# Tuning a minibinder against a MarR-family regulator

The target is a MarR-family DNA-binding transcriptional regulator from Nonomuraea.

Target sequence: MKVNDEREDLIRRINETQRNLGRVFAQHPSPLFTSNLTMRQLKVVMLLSVRGGSASGQEIAAGLGVGPGTVTGIVDRLLAQGLVSRHEDPHDRRVRRVELTPAGAAFLEEVNSVGSQQMRRIMDHLDTETLRALDEVTRAIWTVAEKLGDS

Starting binder: SDEEFFEEAEELADEIIEIIESGGDAEEIYRRASEPILEFFNRLMEFMKETLLSEDPDEGELTPAQERANDAMDRMWDAFRDYLRR

In silico complex, binder last:
Amino acid sequence: MKVNDEREDLIRRINETQRNLGRVFAQHPSPLFTSNLTMRQLKVVMLLSVRGGSASGQEIAAGLGVGPGTVTGIVDRLLAQGLVSRHEDPHDRRVRRVELTPAGAAFLEEVNSVGSQQMRRIMDHLDTETLRALDEVTRAIWTVAEKLGDS
Amino acid sequence: SDEEFFEEAEELADEIIEIIESGGDAEEIYRRASEPILEFFNRLMEFMKETLLSEDPDEGELTPAQERANDAMDRMWDAFRDYLRR
């Protein structure tokens, strides 16, 4: 009998494999660390994301607690980096709006999802049978996790 | 509470600064600091979402707790950028 022994051995091996994967994933740098963005530039990108992807210069100034001239400088640098674009407000052509580009939105998504990009690359190298098994296991884990979180 | 959230964010920023200043080699510090930094930004993003969606655009003053979190974020980021340039 060795069902309890086998289960403990499997759990130990799975935990070891997960730790090894974690070390592999940690070796890949987040774009946050390579971006060269200042904190004010990062805050503008984050503010735009929170506001649904666009904001006026006045809204940016208010959200950061800075003057309009400071906002212009920050936005110009983000424009040069391709993380935002600028356009006229369709309802008031005197108002200029700043909008996240797809690259700006992707930057924030990548910062929050470094591990999922690594896993996707790994999954691209797995055969379909292994992917099917992974899907089944992942669904089982999710089901148990939901039950435990309902407490 | 909101104050408890910002206090935790400030403590996390201080922890990150201690990792950066610990004197290890660049690869070790990068590995130790990366996850806490991502957690800090995630927490701050969540709070900015709650705050900016509910506030008058003309209201520019931060609460004392928000101010401390902004200052801690700036200090942490400055330390981190200075380290990366080495």

All structures and binding outcomes here are computed, and none has been measured experimentally.

## Round 1

The binder takes tyrosine in place of Ile37, arginine in place of Lys49, phenylalanine in place of Leu52 and lysine in place of Met73, and the predicted consequence for binding is a loss. Position 73 lies in helix 3, the others in helix 2. Neither design can be placed reliably on the target, so contacts cannot explain the difference. The starting design remains the reference, the best so far.

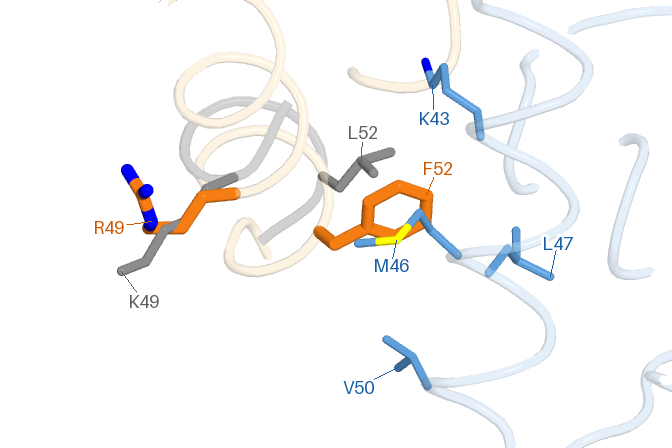
Mutations to Phe52 and Arg49, superimposed near target Lys43, Met46, Leu47 and Val50, with old side chains gray, new ones orange and target residues blue. In every panel, a dashed line is a polar contact in that particular model; the text follows the consensus of the predictions, so the two can differ.

## Round 2

The short version for leucine in place of Arg31, glutamate in place of Leu38, leucine in place of Phe40 and aspartate in place of Asn70: far better predicted binding. A credible complex emerges. On helix 2, Leu31 rests against target Gly22 and Glu38 hydrogen-bonds to the backbone of target Gly115, while Leu40 makes no lasting contact. On helix 3, Asp70 forms a salt bridge with target Lys43. Losing a positive charge near target Arg23 may also help, though no mutation can be credited alone. All four enter the reference.

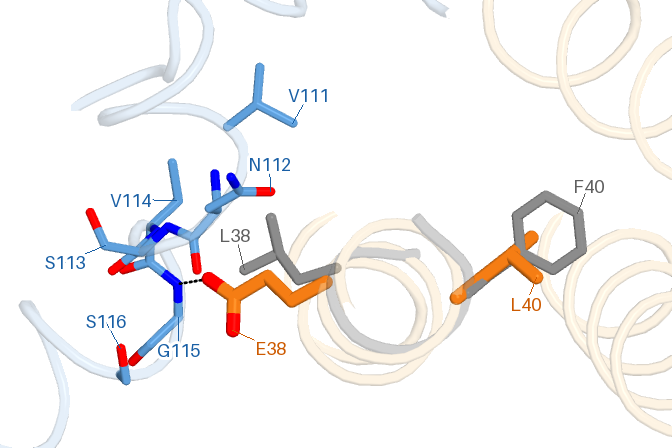
Mutations to Glu38 and Leu40, superimposed near target Val111 through Ser116.

## Round 3

With alanine in place of Glu28, leucine in place of Glu38 and glutamate in place of both Leu44 and Leu84, predicted affinity falls sharply. In the reference, Leu44 lies against target Lys43 and Met46, and Leu84 against target Phe33. Burying carboxylates at these largely greasy sites is probably costly, and leucine cannot supply Glu38's hydrogen bond. The variant has no dependable placement and is dropped.

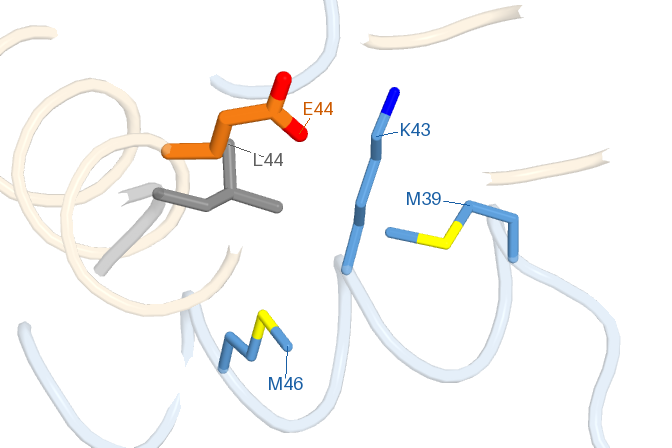
Glutamate in place of Leu44, superimposed near target Met39, Lys43 and Met46.

## Round 4

The variant with aspartate in place of Glu27, serine in place of Glu38, leucine in place of Met45 and asparagine in place of Asp74 loses much of its predicted affinity. In the reference, Glu27 meets target Arg23, Met45 reaches target Met46 and Val50, and Asp74 grazes target Met39. The shorter helix 2 side chains may miss their partners, but the new complex is too uncertain to tell. The reference stands.

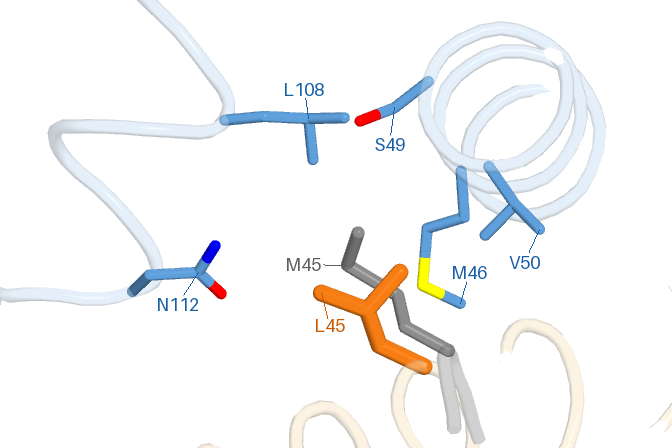
Leucine in place of Met45, near target Met46, Val50 and Leu108.

## Round 5

Arginine in place of Gln66 brings a predicted gain in complex formation. This helix 3 glutamine has no regular partner on the target, whereas arginine hydrogen-bonds to the backbone of target Gly63 and Leu64. These residues end a helix, where free carbonyl oxygens plausibly suit a long, positively charged donor. Arg66 joins the reference.

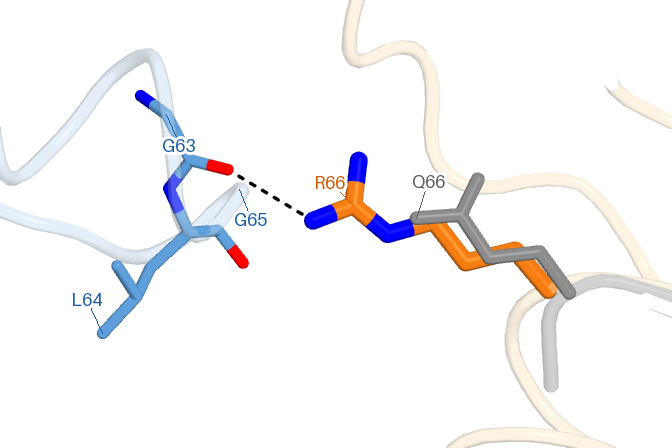
Arginine in place of Gln66, near target Gly63, Leu64 and Gly65.

## Round 6

The short version for arginine in place of Glu27, alanine in place of Ile37, leucine in place of Arg66 and tyrosine in place of Arg85: binding is expected to be much worse. No reliable complex results. Arg27 may be repelled by target Arg23, alanine offers target Phe33 less surface than Ile37 does, and leucine cannot donate Arg66's hydrogen bonds. Arg85 has only a glancing contact with target Asn36 to lose. Nothing is kept.

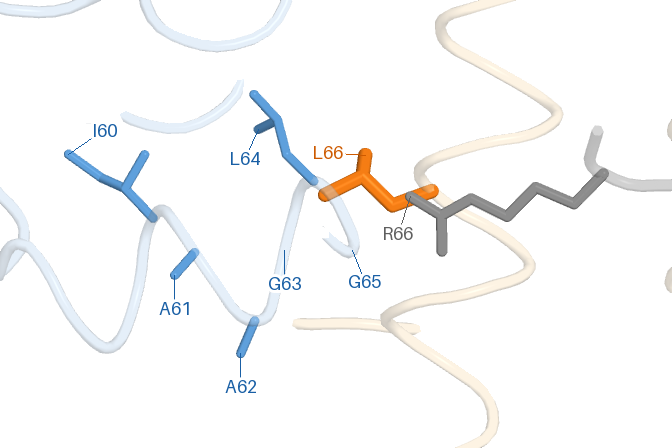
Leucine in place of Arg66, superimposed near target Ile60 through Gly65.

## Round 7

The binder is modified through phenylalanine in place of Glu27, aspartate in place of Glu38, lysine in place of Phe41 and tyrosine in place of Phe80, and its computed affinity falls steeply. Phe41 of helix 2 sits among target Leu32, Met39, Leu42 and Met46, a hydrophobic patch probably hostile to lysine's charge. However, Glu27, Glu38 and Phe80 touch target Arg23, Val114 and Phe33 respectively, so the blame may be shared. The variant's placement is uncertain, and the reference stays.

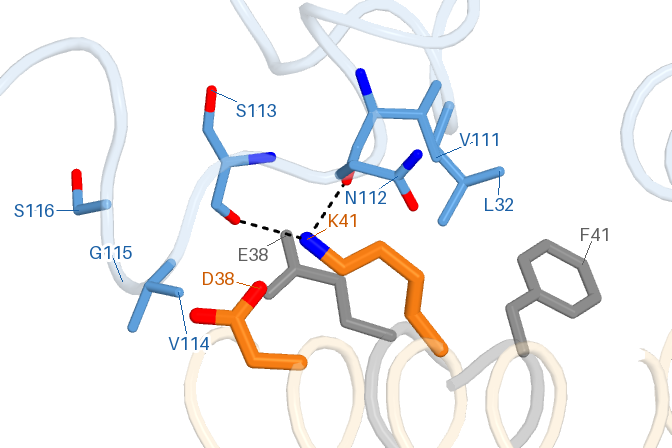
Mutations to Lys41 and Asp38, near target Leu32 and Val111 through Ser116.

## Round 8

The variant with threonine in place of Asp2, valine in place of both Ile37 and Leu52, and lysine in place of Arg81 roughly keeps its predicted affinity. Both valines preserve nonpolar contacts, Val37 with target Phe33 and Val52 with target Arg51 and now Val50. Position 2, in helix 1, stays unengaged. Lys81 turns a faint contact with target Leu37 into a backbone hydrogen bond, and binder Glu59 gains a salt bridge to target Arg51. These additions yield no clear advantage, so the reference is unchanged.

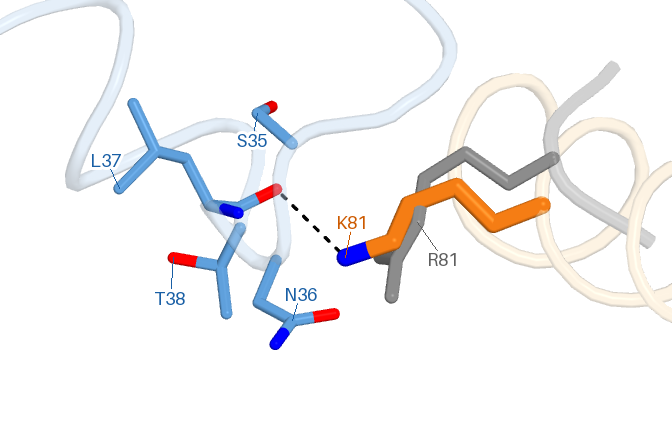
Lysine in place of Arg81, near target Ser35 through Thr38.

## Round 9

For valine in place of Lys49, the predicted consequence for binding is a large loss. Lys49 leans on target Val50, presumably through its long hydrocarbon stem. Valine is shorter and its branching suits helices less well, either of which could explain why the binder no longer settles on the target. Lys49 stays.

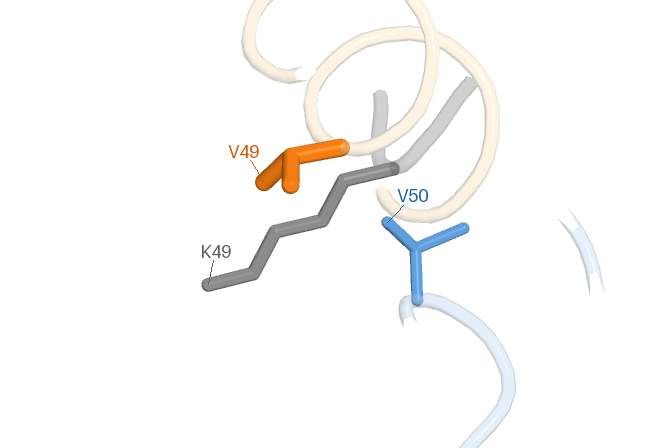
Valine in place of Lys49, near target Val50.

## Round 10

The short version for methionine in place of Glu38, proline in place of Asn42, isoleucine in place of Met73 and leucine in place of Phe80: binding is predicted to be far weaker. Asn42 only brushes target Asn112, but proline here could distort helix 2 by breaking its backbone hydrogen bonding. Glu38, Met73 and Phe80 also have contacts at stake, with target Val114, Met39 and Phe33 respectively. The variant gives no convincing complex and is set aside.

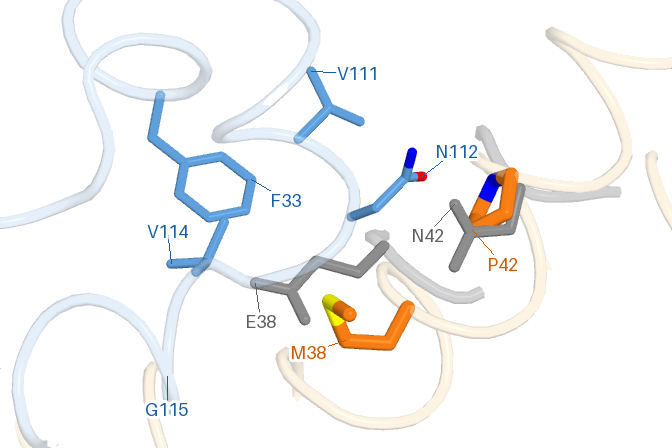
Mutations to Met38 and Pro42, superimposed near target Phe33, Asn112 and Val114.

## Round 11

With tryptophan in place of both Ser34 and Arg66, modelled affinity falls a long way. Little Ser34, on helix 2, sits against target Phe33, where a bulky ring may not fit. Tryptophan is also unlikely to reproduce Arg66's bonds to target Gly63 and Leu64. The binder's position becomes doubtful, and neither mutation is retained.

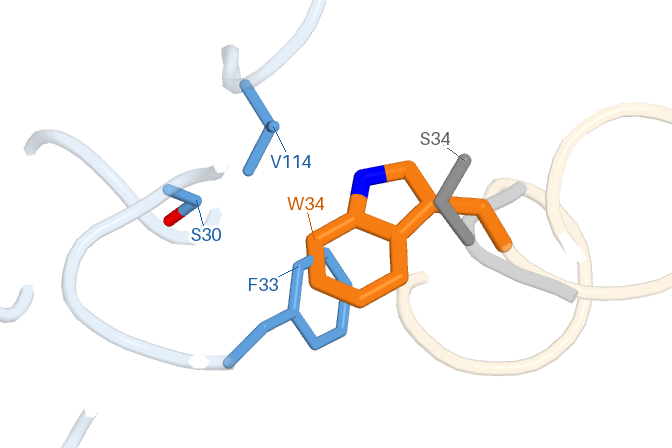
Tryptophan in place of Ser34, superimposed near target Ser30, Phe33 and Val114.

## Round 12

The variant with asparagine in place of Glu35, tyrosine in place of Phe41 and proline in place of both Asp58 and Glu61 gains predicted affinity. Tyr41 keeps a ring against target Leu32 and Met46, trades target Met39 and Leu42 for Val111, and adds a hydrogen bond to target Asn112. The prolines may stiffen the binder's loop, with Pro58 skimming target Ala62; Asn35 and Pro61 have no consistent partners. Binder Trp77 loses touch with target Phe33. Tyrosine is a tempting explanation but is not tested alone. All four carry forward.

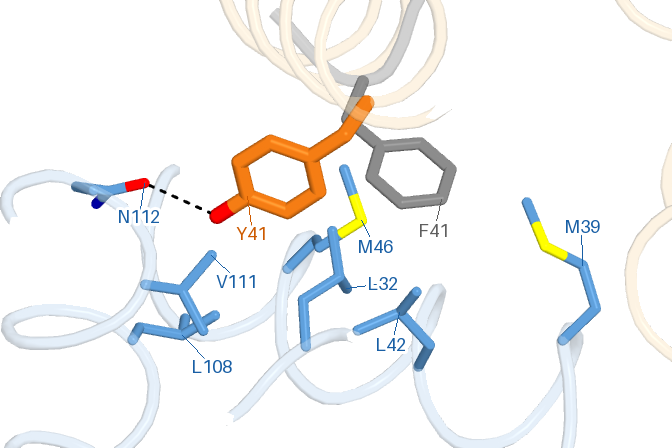
Tyrosine in place of Phe41, near target Leu32, Met46, Val111 and Asn112.

## Round 13

Serine in place of Tyr30 and methionine in place of Leu31 bring a predicted loss in complex formation. Serine gives up the ring's contacts with target Ala26 and Phe33, while Met31 keeps target Arg23 but loses Gly22. Binder Glu38 also parts from target Phe33. Thinner packing along helix 2 probably accounts for the decline, and the reference holds.

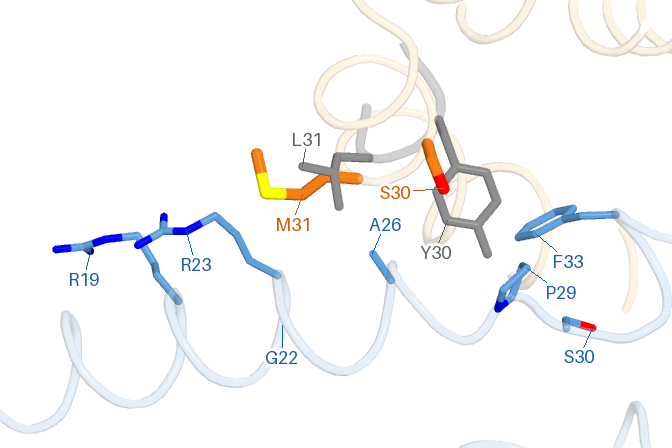
Mutations to Met31 and Ser30, near target Gly22, Arg23, Ala26 and Phe33.

## Round 14

The short version for glutamine in place of Glu28, alanine in place of Ile37, phenylalanine in place of Leu52 and lysine in place of Asp70: much poorer modelled binding. Lys70 puts a like charge where Asp70 pairs with target Lys43. Ala37 offers target Phe33 less cover, Phe52 may crowd leucine's site beside target Leu47 and Arg51, and Gln28 removes a negative charge near target Arg19 and Arg23. Without a trustworthy complex, these remain suspicions. All four are discarded.

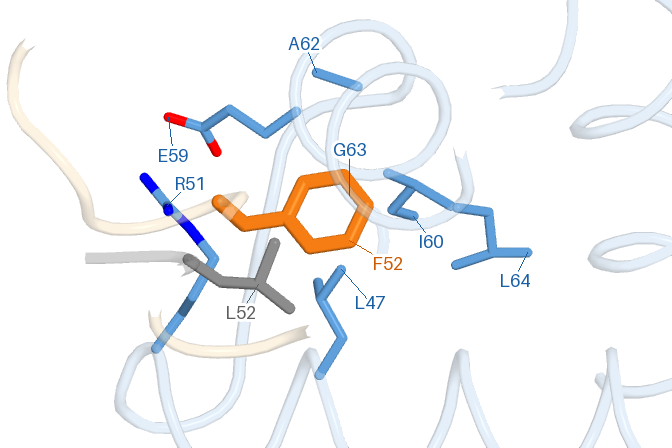
Phenylalanine in place of Leu52, superimposed near target Leu47, Arg51 and Leu64.

## Round 15

The binder is modified through leucine in place of Ile37 and methionine in place of Pro58, and its expected affinity falls markedly. Leu37 retains target Phe33 and adds Leu32, Met58 still only grazes target Ala62, and binder Tyr30 gains target Pro29. However, binder Glu38 and Leu62 lose target Phe33 and Gly65 respectively. A shifted helix or looser loop is possible, but the contacts hardly explain so large a drop. The reference remains.

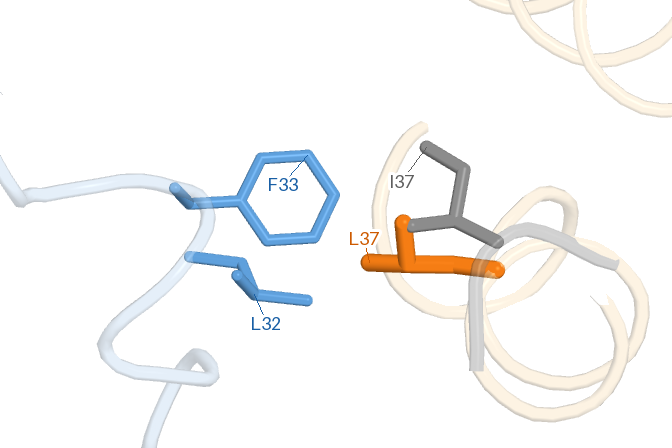
Leucine in place of Ile37, near target Leu32 and Phe33.

## Round 16

The variant with arginine in place of Glu28 loses a great deal of predicted affinity. Glu28, early in helix 2, scarcely reaches target Arg19 and Arg23, yet charges act beyond touching distance. Turning attraction into repulsion plausibly explains why no well-defined complex remains. Glu28 is kept.

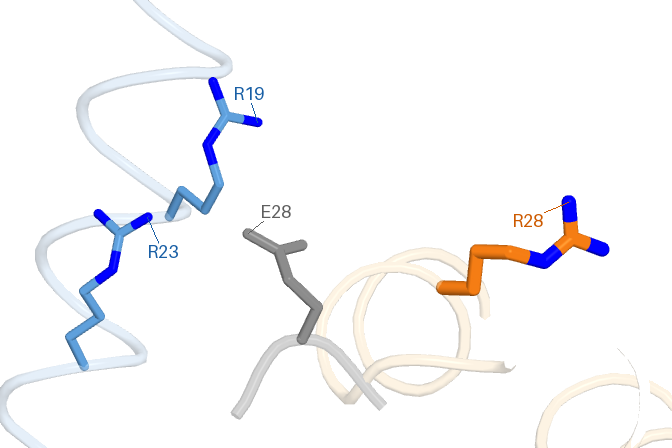
Arginine in place of Glu28, superimposed near target Arg19 and Arg23.

## Round 17

For leucine in place of Pro36 and arginine in place of Glu67, the predicted consequence for binding is a gain. Neither position contacts the target consistently before or after, and binder Tyr30 even loses target Phe33, so contacts do not explain it. Removing proline may steady helix 2, while Arg67 changes the charge balance of helix 3. Both enter the reference.

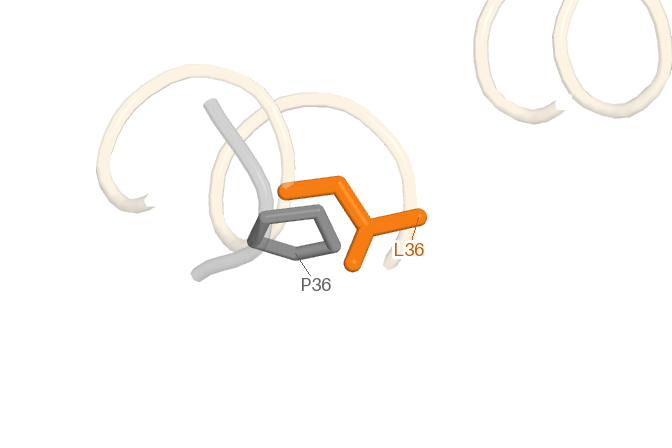
Leucine in place of Pro36, with no target residue near enough to draw.

## What the target wants

The best design overall comes from round 17, with a confidently modelled interface and far better predicted binding than the start.

Final binder: SDEEFFEEAEELADEIIEIIESGGDAEEIYLRASNLIEELYNRLMEFMKETLLSEDPPEGPLTPARRRADDAMDRMWDAFRDYLRR

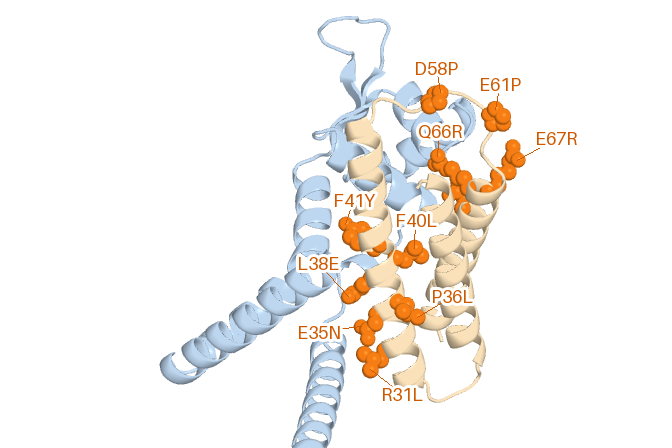
The final complex, with the target pale blue, the binder pale orange and side chains that differ from the start as orange spheres.

The predictions favor a hydrophobic center built from binder helices 2 and 3. Tyr41 sets a ring against target Leu32, Leu42, Met46 and Val111 while hydrogen-bonding to target Asn112. Binder Leu44, Met45, Met48, Leu52 and the long stem of Lys49 cover the target helix from Lys43 to Arg51, and binder Met73 and Trp77 meet target Met39. Target Phe33 is surrounded by the binder's small Ser34, branched Ile37, long Glu38 and aromatic Phe80, while binder Tyr30 and Leu31 extend the packing to target Ala26 and Arg23.

Around that center, the models favor acids facing the target's bases: binder Asp70 with target Lys43, Asp74 with target Arg40, and Glu28 near target Arg19 and Arg23. Long donors, binder Arg66 and Arg81, reach the target backbone at Gly63 and Leu37.

The clearest predicted liabilities, each tested alone, are arginine at binder position 28 and valine at 49. Grouped mutations argue more tentatively against charges at 41, 44 and 84, lysine at 70, bulk at 34, very small residues at 30 and 37, and proline within helix 2.